Nanobody design against a putative Se/S carrier protein-like domain

The target, a putative Se/S carrier protein-like domain-containing protein from Eubacteriales, posed a problem of mixed chemistry. Its site combined polar loop and helix residues, which need hydrogen-bond partners when buried, with nonpolar strand residues suited to close hydrophobic packing. All structures and effects of sequence changes described here were computed predictions, not measurements.

Target sequence: MQDREYIATFNSTHHALTFERAAKNCNLKIIIMPVPRSIKASCGLAIKFSEDALDDIKSLINEKNLNYSGLYKIEDSNGKKDYIKMLQI

Starting nanobody: DVQLVESGGGLVQAGGSLRLSCAASGFTFSDVPMYWGRQAPGKGREWVSDISTDGNYKYYASSVKGRFTISRDNAKNTLYLQMNNLKPEDTALYYCVKIEFDTRSDLPEVWGQGTQVTVSS

Here is the predicted structure of the unmutated complex.
Amino acid sequence: MQDREYIATFNSTHHALTFERAAKNCNLKIIIMPVPRSIKASCGLAIKFSEDALDDIKSLINEKNLNYSGLYKIEDSNGKKDYIKMLQI
Amino acid sequence: DVQLVESGGGLVQAGGSLRLSCAASGFTFSDVPMYWGRQAPGKGREWVSDISTDGNYKYYASSVKGRFTISRDNAKNTLYLQMNNLKPEDTALYYCVKIEFDTRSDLPEVWGQGTQVTVSS
């Protein structure tokens, strides 16, 4: 079974890079990437991670007071990606 | 190829002002978030300020907030930093920084050559 993927979005490059460093310091697998065009975000950066990191990412956000602007669940269908904003994290 | 060329640094008395510029080429500037970093002698690299791709969101390190203003002109492919009320602790080599989306590096950042700012007391 393929794990579901998520992306976090940011209003600031500094917030994105701080988030990335914190996740990498905890050996969490993440990818920094351009924000998808279908998402209207003020910063052009996003961080992608899989389901197996989700609970650890949530804990890290709380423990380090990491800044982010949104969290999206990725739905992949026939090579098309839909991004579903998660209301609570 | 990506080029980032900083200018506008120099020697200035405390309380003075400088305006830094960064001319960017080799990529679509309006698609890329940009930031200013600096490195004081004998210290590590420090984030100073960043700006969103459309220029609508600006963020500052606490040490410079209220004194520095970041801006960008996407039509001229240029990033700016207006520095007012300069202090000796602002003495550093100042860099504009571009985020690189090639995933082969732990630090997806491209740094320019830097421009020296020296603030005398």

Residues were numbered sequentially along each chain, not by an antibody scheme. Initially, binder W47, D50, Y57 and Y59 covered the polar stretch from target N11 to H15, while binder P33, I99 and F101 gathered around target L45. Each design was made from, and compared with, the best so far, termed the current lead.

1. The first design carried P33->I/M34->V/T53->L. In CDR1, P33 had rested on target L45 and M34 had made no stable contact, while T53 in CDR2 had grazed target S42 and G44. Predicted affinity was much higher, and this became the current lead. Binder I33 packed against target G44 and L45, and L53 against G44, although binder Y57 left target S42. V34 made no stable contact. The larger aliphatic side chains probably covered the exposed glycine better, but no replacement was tested alone.

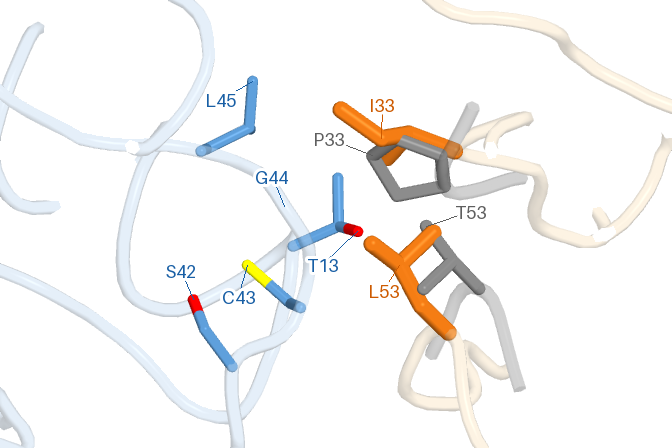
P33->I and T53->L beside target S42, G44 and L45, with old side chains gray, new ones orange and target residues blue. Throughout, dashed lines are the polar contacts of just the one model drawn; the text follows the consensus of the predictions, so the two can differ.

2. In I33->L/D50->S/S52->A, the outgoing I33 had touched target G44 and L45, and S52 had brushed target N11, S42 and C43. D50, in CDR2, had hydrogen-bonded to target S12 and the backbone of T13 and H14. The design had far lower predicted affinity. No reliable binding pose emerged. Target T13 and H14 begin a helix, where free backbone NH groups suit a carboxylate, so a short, neutral serine may have removed an anchor.

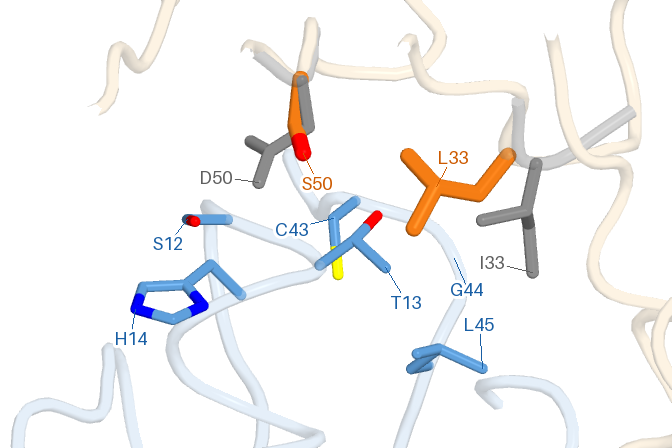
D50->S and I33->L, overlaid on the earlier design's pose, near target S12, T13, H14 and L45.

3. D50->H/F101->Y replaced the same hydrogen-bonding aspartate and a CDR3 phenylalanine that had lain against target I32, M33, P34 and L45. Predicted affinity fell sharply, and the nanobody could not be placed with confidence. Histidine may have fitted the helix start poorly, or the tyrosine hydroxyl may have been unwelcome on the nonpolar patch.

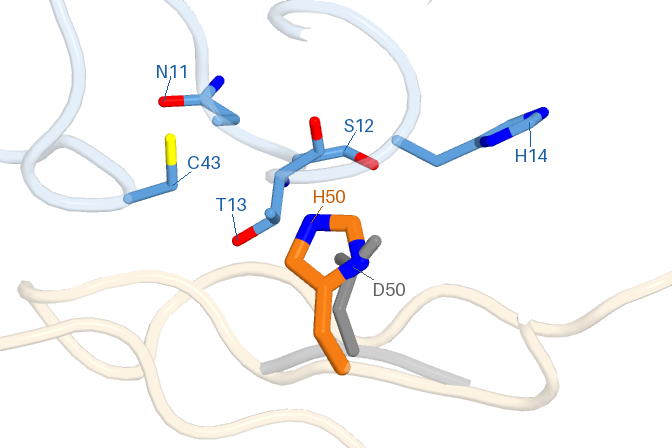
D50->H, superimposed on the earlier design's pose, near target S12, T13 and H14.

4. N56->S/P108->E changed a CDR2 and a CDR3 residue, neither in stable contact with the target. Predicted affinity rose greatly, and both replacements were carried forward in the current lead. Neither new residue engaged the target, but neighboring binder L107 gained packing against target I32. Removing proline may have let CDR3 settle differently, although direct contacts did not explain the gain.

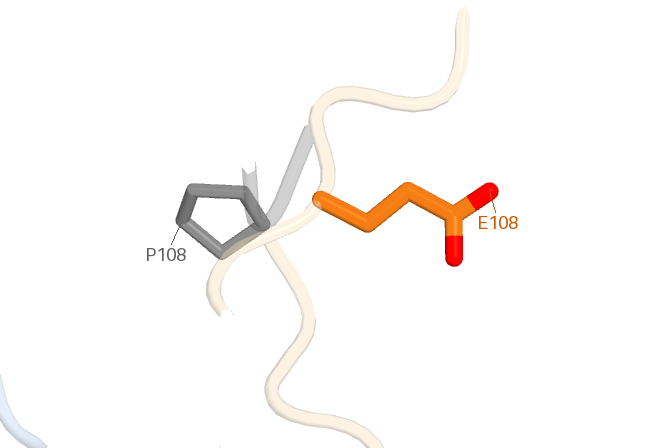
P108->E, with no target residue near enough to be drawn.

5. The next design was L53->K/F101->W. In the current lead, L53 packed against target C43 and G44 and formed a backbone-to-backbone hydrogen bond with S42, while F101 covered the nonpolar patch. Much lower predicted affinity resulted. K53 kept the bond but lost the packing, W101 missed target I32, and binder I99 left target L45. Although binder I33 gained target T13, the hydrophobic fit was probably poorer overall.

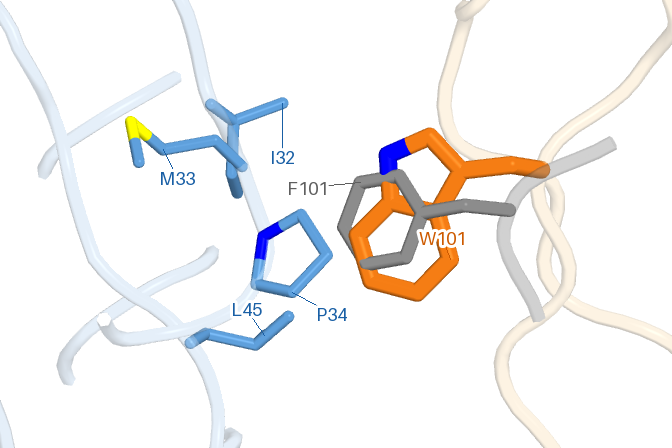
F101->W beside target I32, M33, P34 and L45.

6. I33->P/L53->T/D106->T restored the starting residues at two positions that had covered target S42 to L45, and replaced a CDR3 aspartate with no lasting contact. Predicted affinity was far lower. Binder P33 only grazed target T13, T53 only brushed target S42 and C43, and T106 found no partner. This supported the inference that the aliphatic pair mattered in design 1.

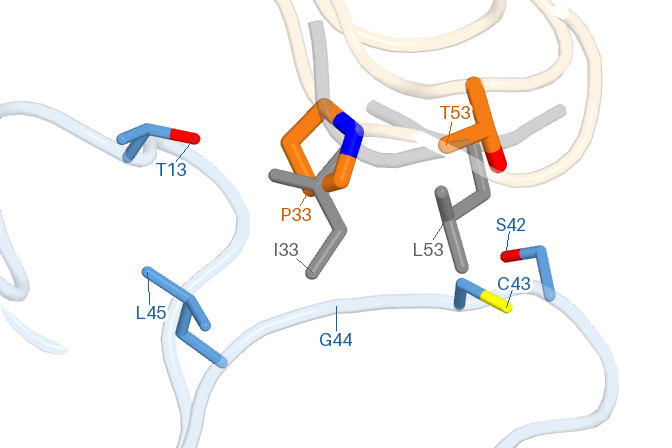
L53->T and I33->P near target T13 and S42 to L45.

7. I33->F/L53->P/D54->G altered the same pair over target S42 to L45, along with D54, which had not engaged the target. The replacements lowered predicted affinity substantially. Binder F33 spread across target T13, C43, G44 and L45, P53 held only C43, and G54 made no stable contact. Binder D50 gained a hydrogen bond to target T13, but Y35 and I99 lost target T13 and L45, respectively. The ring may have crowded its neighbors, and proline, lacking a backbone NH, may have cost the bond to target S42.

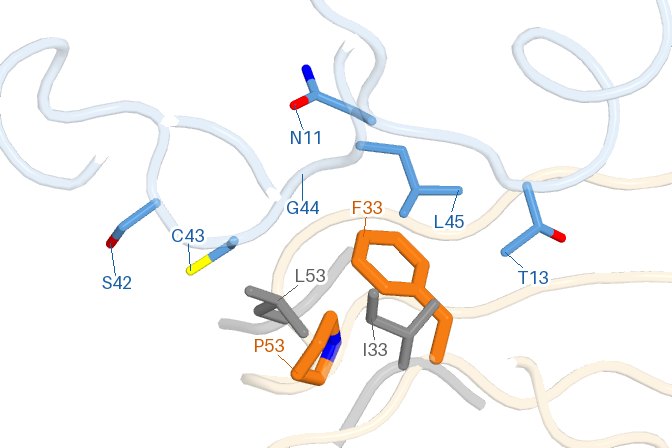
I33->F and L53->P beside target T13 and S42 to L45.

8. In I33->P/S52->A/E108->K, the isoleucine had packed against target G44 and L45, the serine had skimmed target N11, S42 and C43, and the glutamate had lacked a steady partner. Predicted affinity was lower. Binder P33 reached target C43, G44 and L45, while A52 and K108 behaved like their predecessors. Binder I99 lost target L45, but the contacts otherwise offered little explanation.

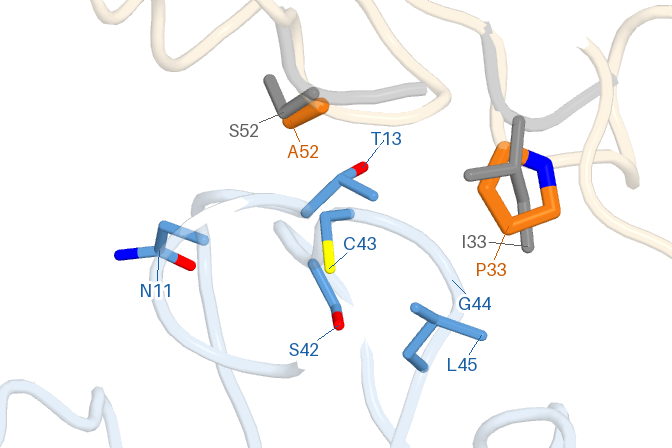
I33->P and S52->A near target N11 and S42 to L45.

9. I33->H/L53->N put polar side chains in place of the pair that had covered target C43, G44 and L45. A large drop in predicted affinity followed. Binder H33 retained only target G44, N53 merely grazed target S42, and D50 lost its packing against target T13. Nonpolar cover appeared to suit this surface better than groups that are costly to strip of water.

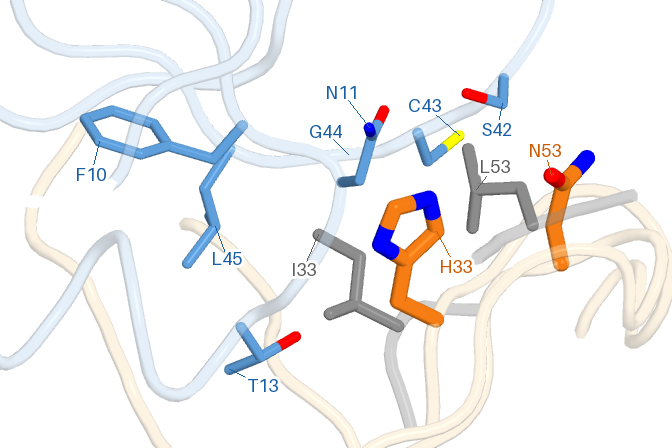
I33->H and L53->N near target T13 and S42 to L45.

10. D50->N/Y57->T replaced the aspartate bonded to target S12, T13 and H14 and a CDR2 tyrosine that had rested on target N11. Predicted affinity was much lower, with no dependable pose. Asparagine nearly matches aspartate in shape, so the result suggested a need for negative charge at the helix start, though losing the tyrosine could also have contributed.

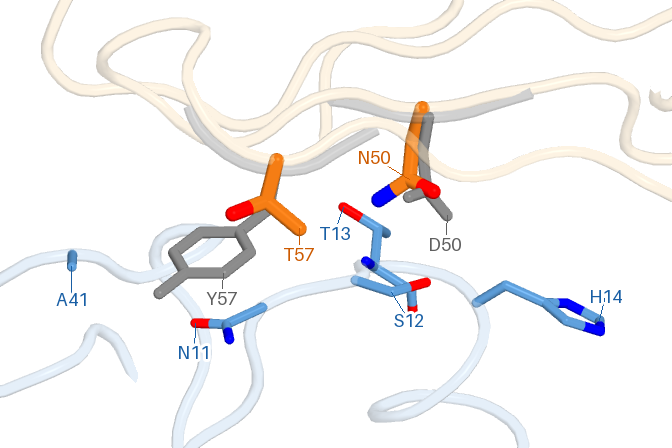
D50->N and Y57->T, overlaid on the earlier design's pose, near target N11 to H14.

11. I33->L/Y57->N/I99->V involved all three CDRs. Binder I33 had touched target G44 and L45, Y57 target N11, and I99 target L45. The design fell far below the current lead in predicted affinity. N57 retained its contact, but L33 kept only target L45, and V99 just brushed target T13. Binder L53 also lost target G44 and its bond to S42, suggesting that modest changes in shape could loosen neighboring contacts.

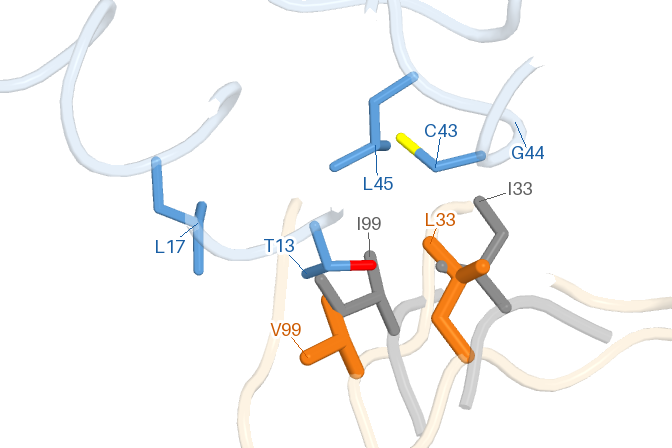
I33->L and I99->V near target T13, G44 and L45.

12. I33->L/E109->P replaced the isoleucine over target G44 and L45 and a CDR3 glutamate in light contact with target L17. Predicted affinity dropped steeply. Binder L33 packed against target C43 and L45, and P109 had no stable partner. Binder S52 and Y57 gained target S42, whereas L53 lost target G44 and I99 lost target L45. Either leucine's different branching or proline's rigidity could have shifted the packing.

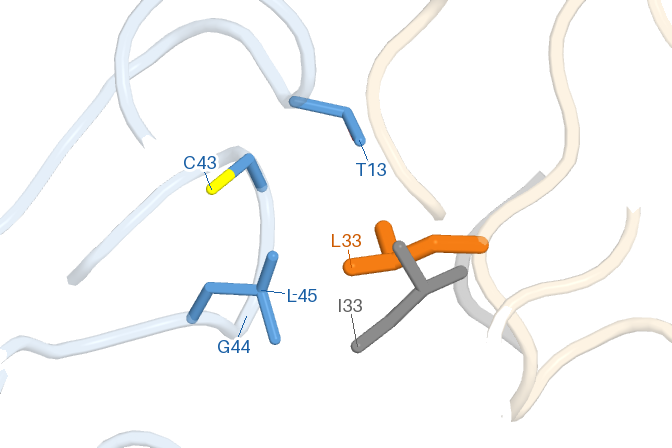
I33->L beside target C43, G44 and L45.

13. In L53->K/I99->L, the old leucine had engaged target S42 to G44, and the old isoleucine target L45. This pair gave lower predicted affinity. K53 kept the backbone bond and target C43 but lost G44, while L99 moved to target T13. There, binder Y35 lost its packing and D50 gained a hydrogen bond. The new contacts apparently did not make up for those surrendered.

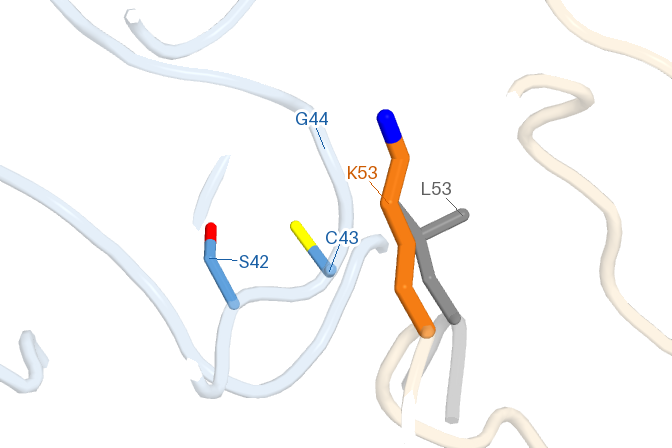
L53->K beside target S42, C43 and G44.

14. I33->P/L53->K/I99->L repeated those replacements and also changed the isoleucine that had covered target G44 and L45. Predicted affinity was far lower than in the current lead. Binder P33 touched target C43 to L45, K53 kept its bond and packed along target S42 to G44, and L99 again met target T13. These extensive contacts did not explain the loss. Only I33->P distinguished this design from design 13, so the larger drop pointed to a preference for isoleucine over proline.

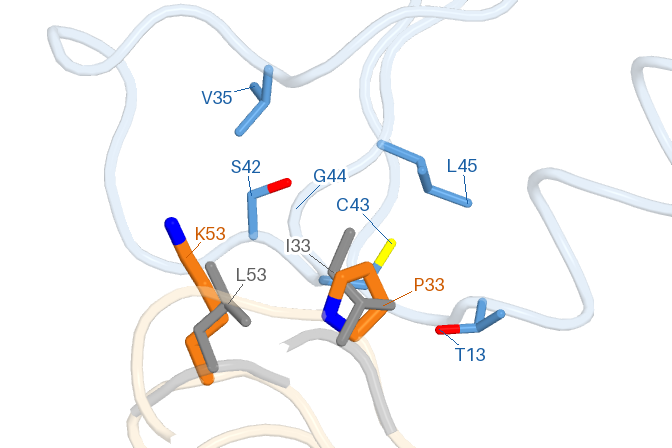
L53->K and I33->P near target S42 to L45.

15. Y35->W/Y57->F/F101->Y exchanged aromatic residues that had contacted target T13, N11 and the nonpolar patch, respectively. The outcome was much lower predicted affinity. W35 and F57 kept their partners, but Y101 held only target M33 and P34, losing I32 and L45. Binder I99 also left target L45. As with tryptophan in design 5, the new ring at position 101 seemed to fit less well than phenylalanine, though its effect was not isolated.

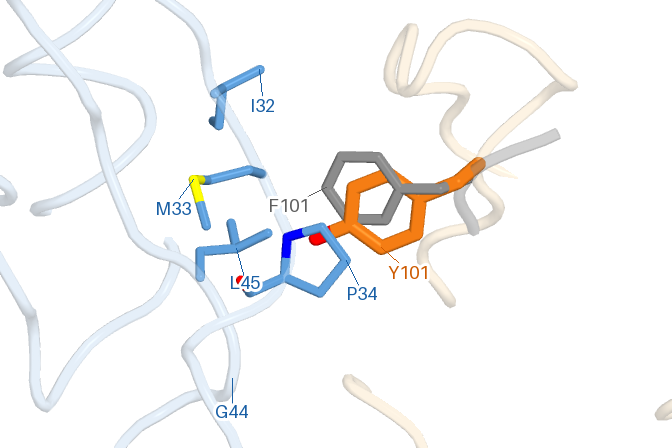
F101->Y near target I32, M33, P34 and L45.

16. S52->K/L53->M/Y57->F was confined to CDR2. S52 had lightly touched target N11, S42 and C43, L53 had engaged target S42 to G44, and Y57 had rested on target N11. Predicted affinity declined. K52 and F57 both packed against target N11, but K52 lay near target K40, and M53 kept only target C43. Binder I33 gained target T13 while I99 lost target L45. Charge repulsion and the missing backbone bond were both plausible causes.

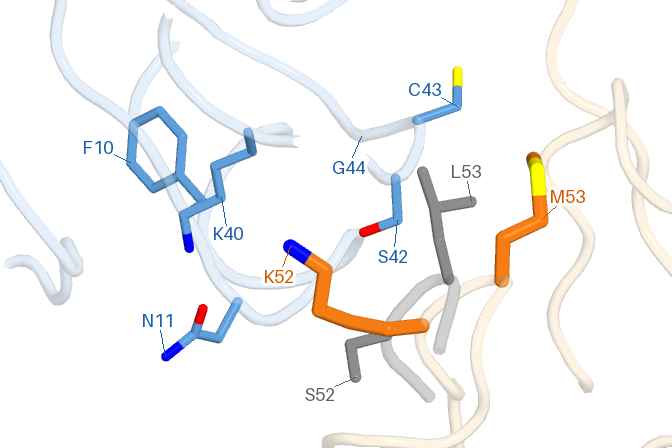
S52->K and L53->M near target N11, K40, S42 and C43.

17. L53->I/Y57->M/E109->M replaced residues that had, respectively, engaged target S42 to G44, rested on N11 and grazed L17. Predicted affinity was far lower. M57 kept target N11, M109 packed against target L17, and binder I33 gained target T13. However, I53 retained only target C43, and I99 lost target L45. Branching close to the backbone at position 53 may have hindered the bond to target S42, which threonine also lacked.

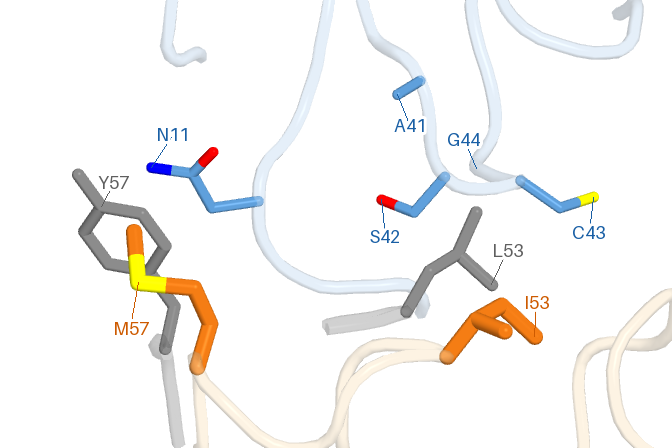
L53->I and Y57->M near target N11 and S42 to G44.

Design 4 was the best overall, combining P33->I/M34->V/T53->L with N56->S/P108->E. Its interface was modelled with confidence, and its predicted affinity was much higher than that of the starting nanobody.

Final sequence: DVQLVESGGGLVQAGGSLRLSCAASGFTFSDVIVYWGRQAPGKGREWVSDISLDGSYKYYASSVKGRFTISRDNAKNTLYLQMNNLKPEDTALYYCVKIEFDTRSDLEEVWGQGTQVTVSS

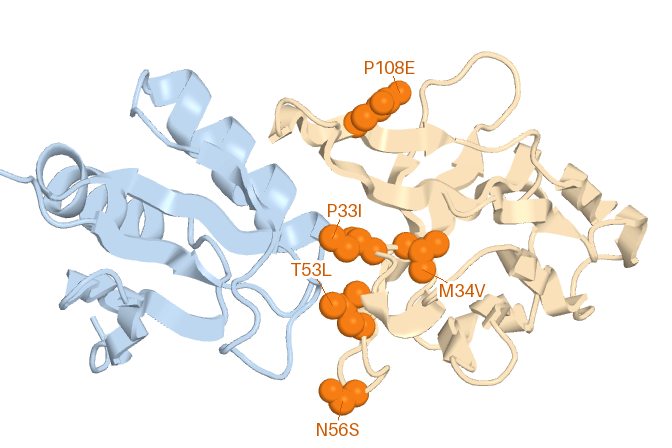
The whole final complex, with the target pale blue, the binder pale orange and side chains that differ from the start as orange spheres.

On the polar side of the site, the predictions favored an aspartate at binder position 50, hydrogen-bonded to target S12 and the backbone of T13 and H14. Every design that replaced it lacked a reliable pose, although each also carried other changes. Binder aromatics surrounded it, with Y35 on target T13, framework W47 on target H14, Y57 on target N11, and Y59 on target N11, S12 and H15.

Elsewhere, the predictions favored nonpolar side chains of particular shapes: isoleucine at position 33 over target G44 and L45, and leucine at 53 over target C43 and G44, with its backbone bonded to S42. In CDR3, they favored I99 on target L45, F101 across target I32, M33, P34 and L45, and L107 on target I32 and L45. Binder S56 and E108 were favored as a pair despite making no stable contact.

Designs had lower predicted affinity when they included polar residues, proline or even other hydrophobic shapes at positions 33 and 53, valine or leucine at 99, a larger aromatic at 101, or lysine at 52 near target K40. Because these replacements came in combinations, they marked patterns to avoid rather than individually established penalties.